# A helical minibinder against mannose-1-phosphate guanylyltransferase

Target, mannose-1-phosphate guanylyltransferase from an Armatimonadota bacterium: MLVVLIMAGGKGTRLYPVSRESHPKQLMRIVSDQTMIEETYARVQGLAPPERVYIGTTADLLEPIRAQLPEVPSSNYIVEPVGRDTGPAIAYAALTIRRWHPDAVMVVLSADHVIRPTPDFQRVVRAAAAAARETHGLITMGVRPSRPETGYGYIKPGASQGAVHAVERFTEKPDRETAARFVAEGYLWNSGMFVWEVSAICEALRRYLPDIYDGVQQITAGERPAAEVFEGLRRVSIDFGVMEKAQNAYVVEADFLWDDLGSWTALERVLSPDGARNVVRGDFVPIDAAGCVVHSDGGIVAAIGVEDLVIVKSGDVVLVCRKEREQEIKGLVNLLKADTERKQYL

Starting binder: SEIERLQGQIAVVQGKIAKLQAQIAVLDSVQYDLYEEKEEAEDAGNNPEEVEELYKAIKVIRAKIKGKEKKLIPYQDLLEALEAQLAALQ

The two are predicted to dock like this:
């Protein structure tokens, strides 16, 4: 049987001003009338019933997430007192799930990615689950690249084994020339989505992250409170802590739309443009406006004689920048963090 | 007794494994911090010399981690063999 873990503890501000530390991307309506986490939950309907969907989050995000996912049982929230990256997050979820579903196959997803269409996603998940049972390995979902993206890690597939390939290696984020070579050579994007037997990931955690495994096991056994244990845990990603080290890592190829939505111009990849190449969420009134990405939470945005801008209206903030300079938004966020009089806009 | 001798050997090997694992955990934390610094430097609009120096530091740390992981293998193999011998006596 399948159990789904949705990892929802992230607090990135890459889509400032819509995403903020108190309301991160997964809680916001960015690509549709649903929030990103609502879309993620809808996407797994038919793979697992609500009682087999688990949410990994931090204490401060618990209530906002619960309000959006009322069908998920309260007991299925895995609440980290403090974030320690994906290694400890997955360890806590896996050891918790093992107590109730020791024979389950876990599907691990991010709460804030765009994935379409749902039937293709579910087909790949089922293929990965079958491979996880056959190999007893750690299956990653490797997305077939559509472009030479430099913001993603890549996976070099190795020897074929049924519906999957052994992973030859995981790469660091490449420059554009290297990314183009990876795409031409058949590398896959590292999506951060995983499928494995609960027993397989628990054994990998014990072998490669024994300090984290032992600490988390004391939580799930009722021997120590989570706050005490997590305060002492180091931060480590599941990628560096387990996947890169494992000898039983496999990749299943996915040929569906996948985007981590790490920038406003990512909307041009996931939404349909108008006749002037504007991509719009909200009420936009253009006169001689072309090639813009426009996102508004209410009211209208009117623009005259502009091109290639990002225009975002979110509550008390309006952000306007040239598309080619959107990477500088992090610098703007950092400037506001250092400004004691403007921190309210974070 | 043979059981007590095997238990003593297991404890010694477990100690060596734990020491190497503790050293790896420290290096993993350093690696994590270096990757965060590199990402921040890339996002801040570029000092390519700083990014290159961080990349070189990451490579050194990764090599140290791999070296210690290689040292773990014979101790883990020995521990497994000793545990099998102990189980056979019980």
């Amino acid at each position: 049987m399948l159990v789904v873990l949705i990892m929802a503890g992230g607090k990135g501000t890459r889509l400032y001003p819509v995403s903020r530390e108190s309301h991160p991307k997964q809680l916001m309506r960015i690509v549709s009338d649903q929030t990103m986490i609502e879309e993620t939950y809808a996407r797994v309907q038919g793979l697992a019933p609500p009682e087999r969907v688990y949410i990994g989050t931090t204490a401060d995000l618990l209530e906002p997430i619960r309000a959006q996912l009322p069908e998920v049982p309260s007991s299925n929230y895995i609440v980290e007192p403090v974030g320690r990256d994906t290694g400890p997050a997955i360890a806590y979820a896996a050891l918790t799930i093992r107590r109730w579903h020791p024979d389950a196959v876990m599907v691990v997803l991010s709460a804030d990615h765009v994935i379409r269409p749902t039937p293709d996603f579910q087909r790949v998940v089922r293929a990965a689950a079958a491979a996880a049972r056959e190999t007893h390995g750690l299956i990653t979902m490797g997305v077939r690249p559509s472009r030479p993206e430099t913001g993603y890690g890549y996976i070099k597939p190795g020897a074929s084994q049924g519906a999957v390939h052994a992973v030859e290696r995981f790469t660091e984020k490449p420059d554009r020339e290297t990314a183009a070579r990876f795409v031409a050579e058949g590398y896959l994007w590292n999506s951060g989505m995983f499928v494995w037997e609960v027993s397989a990931i628990c054994e990998a955690l014990r072998r490669y992250l024994p300090d984290i495994y032992d600490g988390v096991q004391q939580i799930t056994a009722g021997e120590r409170p989570a706050a005490e244990v997590f305060e002492g845990l180091r931060r480590v990603s599941i990628d560096f802590g387990v996947m890169e080290k494992a000898q039983n890592a496999y990749v299943v190829e996915a040929d569906f739309l996948w985007d981590d939505l790490g920038s406003w111009t990512a909307l041009e990849r996931v939404l349909s443009p108008d006749g002037a190449r504007n991509v719009v969420r909200g009420d936009f009134v253009p006169i001689d406006a072309a090639g813009c990405v426009v996102h508004s939470d209410g009211g209208i945005v009117a623009a005259i004689g502009v091109e290639d801008l990002v225009i975002v209206k979110s509550g008390d903030v309006v952000l306007v920048c040239r598309k080619e300079r959107e990477q500088e938004i992090k610098g703007l966020v950092n400037l506001l963090k250092a400004d004691t009089e403007r921190k309210q806009y974070l | 007794s043979e059981i007590e001798r095997l238990q003593g050997q297991i404890a010694v090997v477990q100690g060596k494994i734990a020491k190497l694992q503790a050293q790896i955990a420290v290096l993993d934390s350093v690696q994590y911090d270096l990757y965060e610094e590199k990402e921040e430097a890339e996002d801040a609009g570029n000092n390519p010399e700083e990014v290159e120096e961080l990349y070189k530091a990451i490579k050194v740390i990764r090599a140290k981690i791999k070296g210690k992981e290689k040292k773990l293998i014979p101790y883990q193999d020995l521990l497994e063999a000793l545990e099998a011998q102990l189980a056979a006596l019980q």

The site spans loops and helices of the target. It mixes basic residues (Arg207, Arg234, Arg235, Lys245, Lys330) with acidic ones (Asp85, Glu172, Glu244) and with nonpolar surface at Tyr208, Pro210, Val236 and Phe240. The 90-residue binder meets it with two helices.

Every structure and binding effect described here is computed, and nothing has been measured. Each mutant carries one binder mutation and is compared with the current lead, which at first is the starting binder.

## The second helix at target Glu244 and Lys245

Is binding to the target lower or higher after p.Arg62Tyr?

Prediction: Lower. Binder Arg62 forms a salt bridge with target Glu244. Tyrosine has no positive charge to offer that carboxylate, which may explain the loss. The mutant cannot be placed reliably on the target, so its own contacts are unknown.

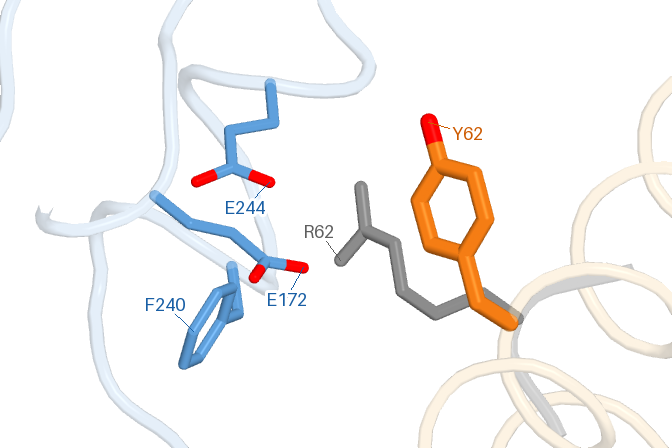
The site of p.Arg62Tyr, with the old side chain in gray, the new one in orange, and target Glu172, Phe240 and Glu244 in blue. These views use one predicted model apiece and draw its polar contacts as dashes; the text follows the consensus of the predictions, so the two can differ.

Is p.Glu69Lys harmful or helpful to the complex?

Prediction: Very harmful. Binder Glu69 lies against target Lys245 and pairs with its charge. No dependable arrangement emerges for the mutant, but repulsion between neighbouring lysines is a plausible cause.

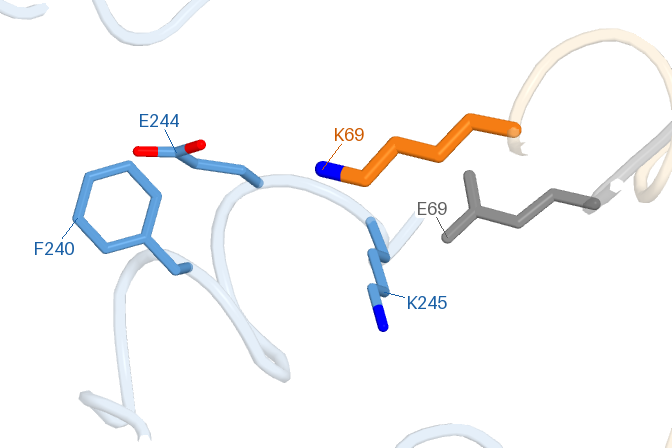
Binder p.Glu69Lys beside target Phe240, Glu244 and Lys245.

## Near target Arg234, and the binder's C-terminal end

Does p.Ala25Leu help or hurt?

Prediction: It hurts badly. On the binder's first helix, the methyl group of Ala25 rests against target Arg234. A branched leucine may be hard to accommodate there, although the modelled complex is too uncertain to show a clash.

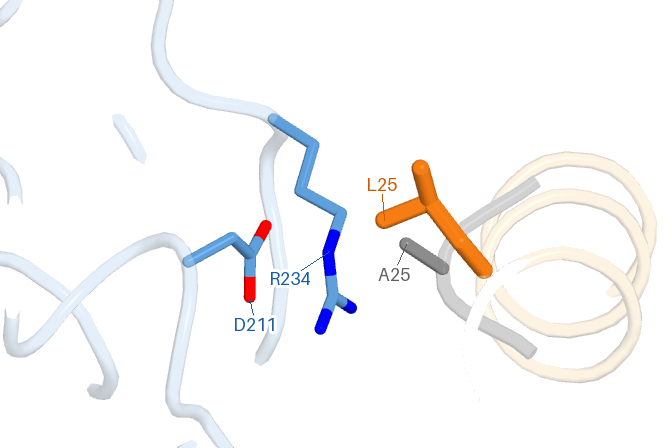
Binder p.Ala25Leu with target Asp211 and Arg234.

Does p.Ala88Glu favour binding or disfavour it?

Prediction: Neither, it seems. Position 88 lies near the end of the binder's second helix, where neither alanine nor glutamate keeps in contact with the target. The current lead retains alanine.

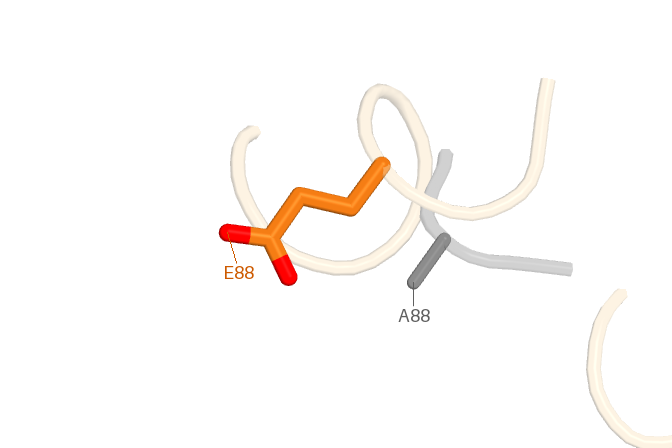
Binder p.Ala88Glu, with no target residue close enough to draw.

## The acidic target residues Glu244 and Asp85

After p.Arg62Pro, does binding go down?

Prediction: Yes, steeply. The side chain that pairs with target Glu244 is gone, and the binder's placement becomes unclear. Proline also lacks the backbone NH that a helix uses for hydrogen bonding, so a distorted second helix could explain why it fares worse than tyrosine.

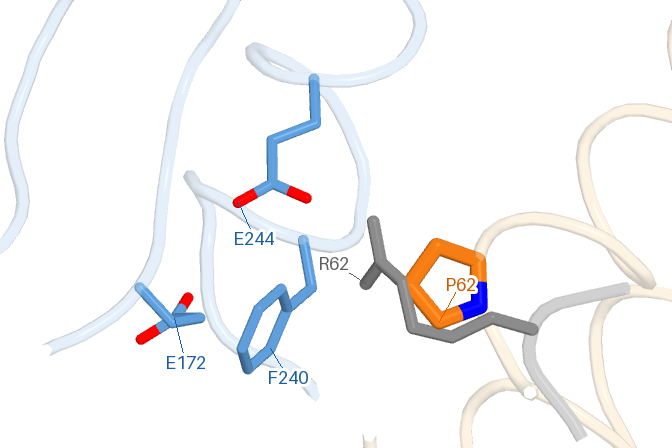
Binder p.Arg62Pro near target Glu172, Phe240 and Glu244.

Is binding lower or higher after p.Tyr32Asn?

Prediction: Much lower. Binder Tyr32, on the first helix, hydrogen-bonds to target Asp85 and nestles against Asp85, Arg235 and Val236. The mutant yields no trustworthy bound structure. Asparagine can form hydrogen bonds too, but probably lacks the reach and broad surface that the ring supplies.

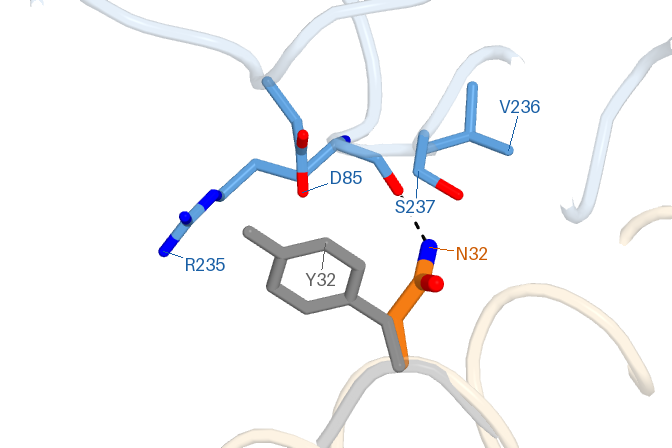
Binder p.Tyr32Asn with target Asp85, Arg235, Val236 and Ser237.

## The first helix along target Pro210 and Arg234

Is p.Ala25Trp harmful or helpful to the complex?

Prediction: Harmful. Where alanine touches only target Arg234, tryptophan also reaches Pro210 and Asp211. Binder Arg62 gains packing and a salt bridge with target Glu172, while binder Gln21 loses its contact with target Pro210. The ring may shift how the binder sits, so added contacts need not mean a better fit. Size cannot be the whole explanation, since the smaller leucine does more damage.

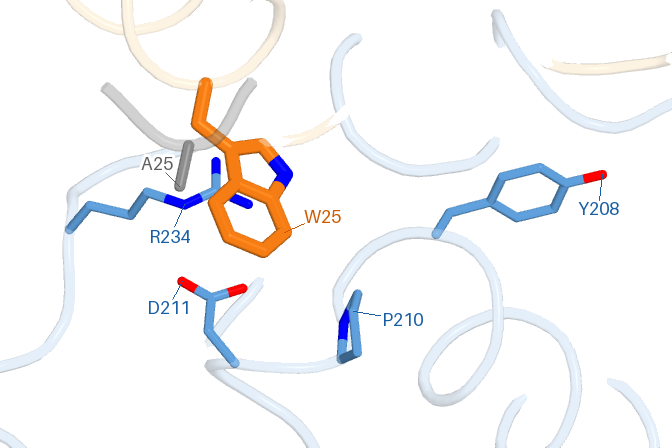
Binder p.Ala25Trp among target Tyr208, Pro210, Asp211 and Arg234.

Does p.Gln21Ile help or hurt?

Prediction: Neither. Isoleucine leans on target Pro210, as glutamine does. Elsewhere, binder Gln76 gains a hydrogen bond to the backbone of target Arg207, binder Glu80 comes near the like charge of target Glu203, and binder Tyr35 loses contact with target Glu172. These shifts may cancel out. The current lead keeps Gln21.

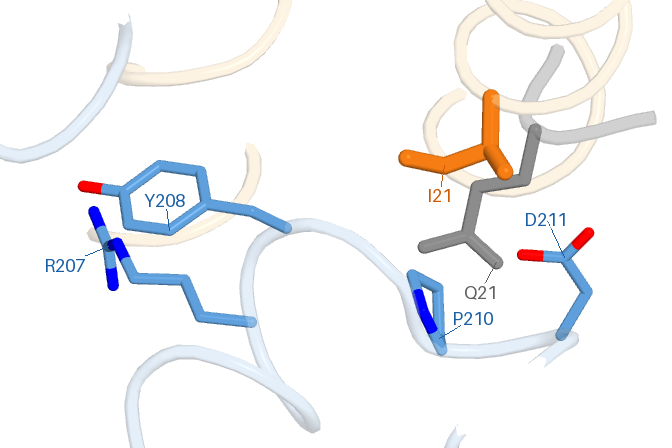
Binder p.Gln21Ile with target Arg207, Tyr208, Pro210 and Asp211.

Does p.Gln21Arg favour binding or disfavour it?

Prediction: It disfavours it. The mutant's position on the target is unresolved, so we cannot tell whether the contact with target Pro210 survives. One possible reason is that the new positive charge is unwelcome near target Arg206 and Arg207.

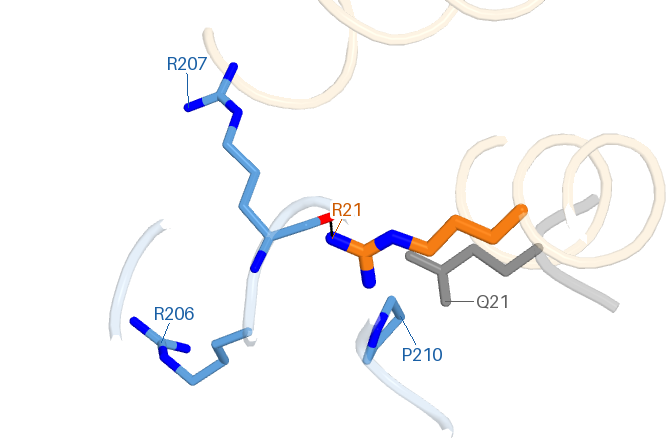
Binder p.Gln21Arg near target Arg206, Arg207 and Pro210.

After p.Asp28Tyr, does binding go down?

Prediction: Yes, by a wide margin. Binder Asp28 forms salt bridges with target Arg234 and Lys245. Tyrosine removes the charge and adds bulk, and either could be responsible, as there is no reliable structure of the mutant complex to inspect.

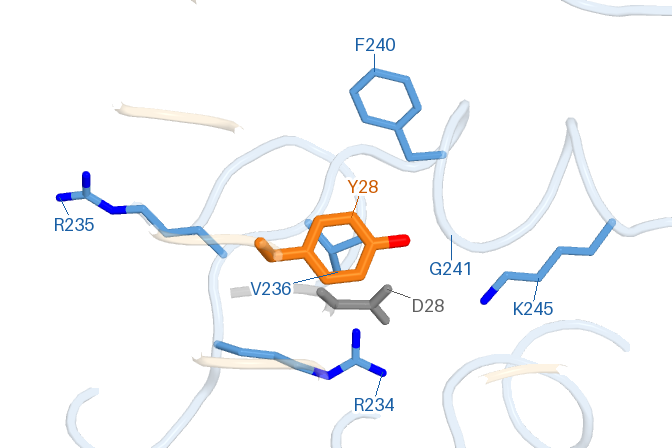
Binder p.Asp28Tyr with surrounding target residues, including Arg234, Phe240 and Lys245.

## Target Glu172 and Phe240

Is binding lower or higher after p.Tyr35Arg?

Prediction: Higher. Binder Tyr35, on the first helix, sits against target Glu172 and Phe240. Arginine preserves the Phe240 contact and forms a salt bridge with Glu172, which binder Arg62 now pairs with as well. A long, positively charged side chain seems well suited to an acid beside an aromatic ring. This mutant becomes the current lead.

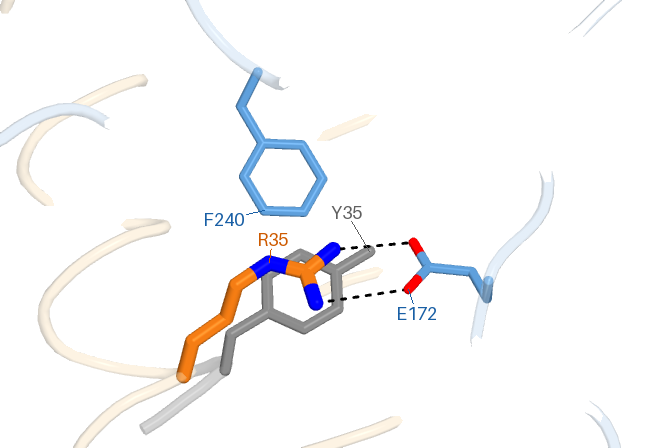
Binder p.Tyr35Arg beside target Glu172 and Phe240.

## The basic target residues Arg207, Arg234, Lys245 and Lys330

Is p.Gln76Phe harmful or helpful to the complex?

Prediction: Helpful. In the current lead, Gln76 on the second helix touches target Arg207 and hydrogen-bonds to it. Phenylalanine gives up the hydrogen bond but stays against the arginine, and binder Ile73 gains contact with target Gln247. Aromatic rings often pack well on arginine, which may outweigh the lost bond. The current lead now carries p.Tyr35Arg/p.Gln76Phe.

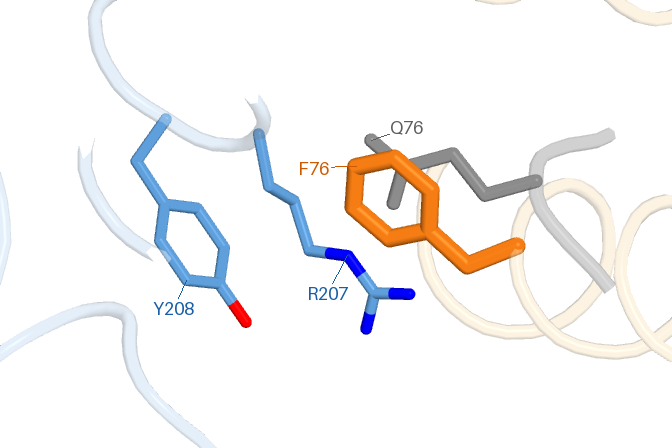
Binder p.Gln76Phe with target Arg207 and Tyr208.

Does p.Asp28Trp help or hurt?

Prediction: It hurts severely. Tryptophan cannot replace the salt bridges to target Arg234 and Lys245, and the binder finds no well-defined seat. Together with the tyrosine mutant, this suggests that the spot suits a small acid, though neither mutant separates size from charge.

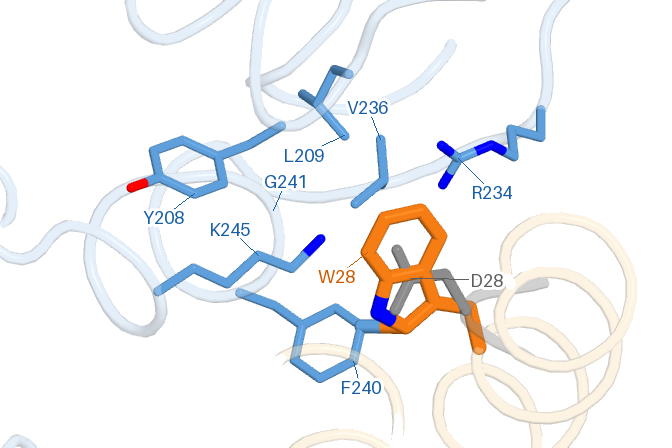
Binder p.Asp28Trp with surrounding target residues, including Tyr208, Arg234 and Lys245.

Does p.Asp43Glu favour binding or disfavour it?

Prediction: Apparently neither. Binder Asp43, at the far end of the first helix, forms a salt bridge with target Lys330, whereas the longer glutamate only grazes that lysine. This peripheral pairing may contribute little. The current lead keeps aspartate.

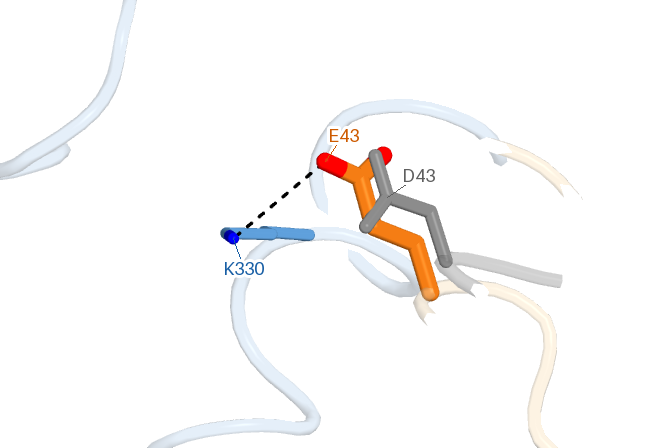
Binder p.Asp43Glu beside target Lys330.

After p.Glu69Val, does binding go down?

Prediction: No, it goes up. Valine loses the salt bridge to target Lys245 but still lies against that residue, and binder Ile73 gains contact with target Tyr208. A negative charge therefore seems dispensable here. Nonpolar packing may serve better, while the earlier lysine probably suffers from its positive charge. Val69 joins the current lead.

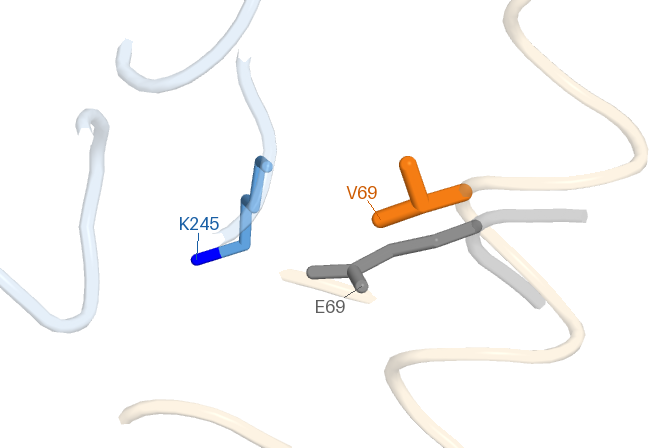
Binder p.Glu69Val beside target Lys245.

## The rim at target Pro210

Is binding lower or higher after p.Gln21Trp?

Prediction: Lower. In the current lead, Gln21 touches target Pro210 and hydrogen-bonds to the backbone of target Arg207. Tryptophan contacts target Pro210 and Asp211 but loses that bond, while binder Tyr55 and Arg62 gain packing against target Glu172. Isoleucine cannot make the bond either and is neutral in the starting binder, so bulk may also matter, although the backgrounds differ. Gln21 stays.

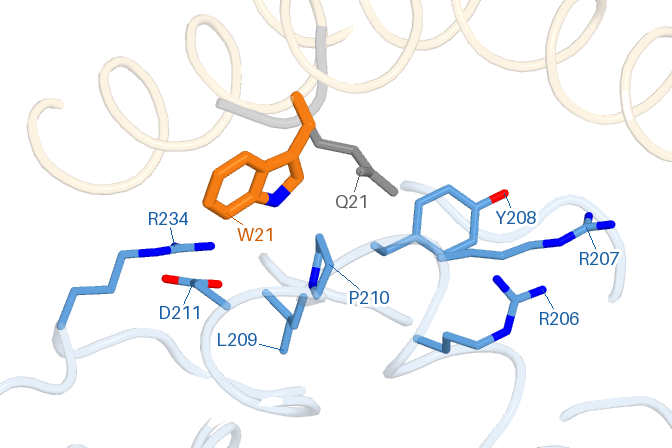
Binder p.Gln21Trp with surrounding target residues, including Arg207, Pro210 and Asp211.

## The whole interface

The best design of the series is p.Tyr35Arg/p.Glu69Val/p.Gln76Phe. It is predicted to bind far better than the starting binder, and its interface is modelled with confidence.

Its sequence: SEIERLQGQIAVVQGKIAKLQAQIAVLDSVQYDLREEKEEAEDAGNNPEEVEELYKAIKVIRAKIKGKVKKLIPYFDLLEALEAQLAALQ

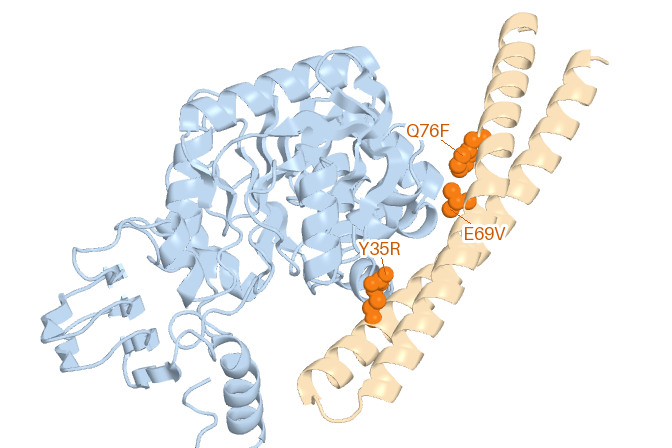
The whole final complex, with the target in pale blue, the binder in pale orange, and the side chains of p.Tyr35Arg/p.Glu69Val/p.Gln76Phe as orange spheres.

What, then, does this target want from a binder? On the binder's first helix, the predictions favour a small acid at 28 for target Arg234 and Lys245, tyrosine at 32 for target Asp85, Arg235 and Val236, and arginine at 35 for target Glu172 and Phe240. Alanine is preferred at 25, and glutamine suits 21, where isoleucine does about as well in the starting binder.

On the second helix, they favour arginine at 62 for target Glu172 and Glu244, a compact nonpolar residue at 69 against target Lys245, and an aromatic ring at 76 against target Arg207 and Tyr208. Binder Ile73 adds packing nearby, and binder Glu36 on the first helix pairs with target Arg235, but no mutant tests either. Binder positions 43 and 88 tolerate glutamate without gain.

The predictions argue against leucine or tryptophan at binder position 25, large aromatics at 28, tryptophan at 21, and positive charge at 21 or 69. They also disfavour trading the ring at 32 for a short amide, or the arginine at 62 for tyrosine or, above all, proline.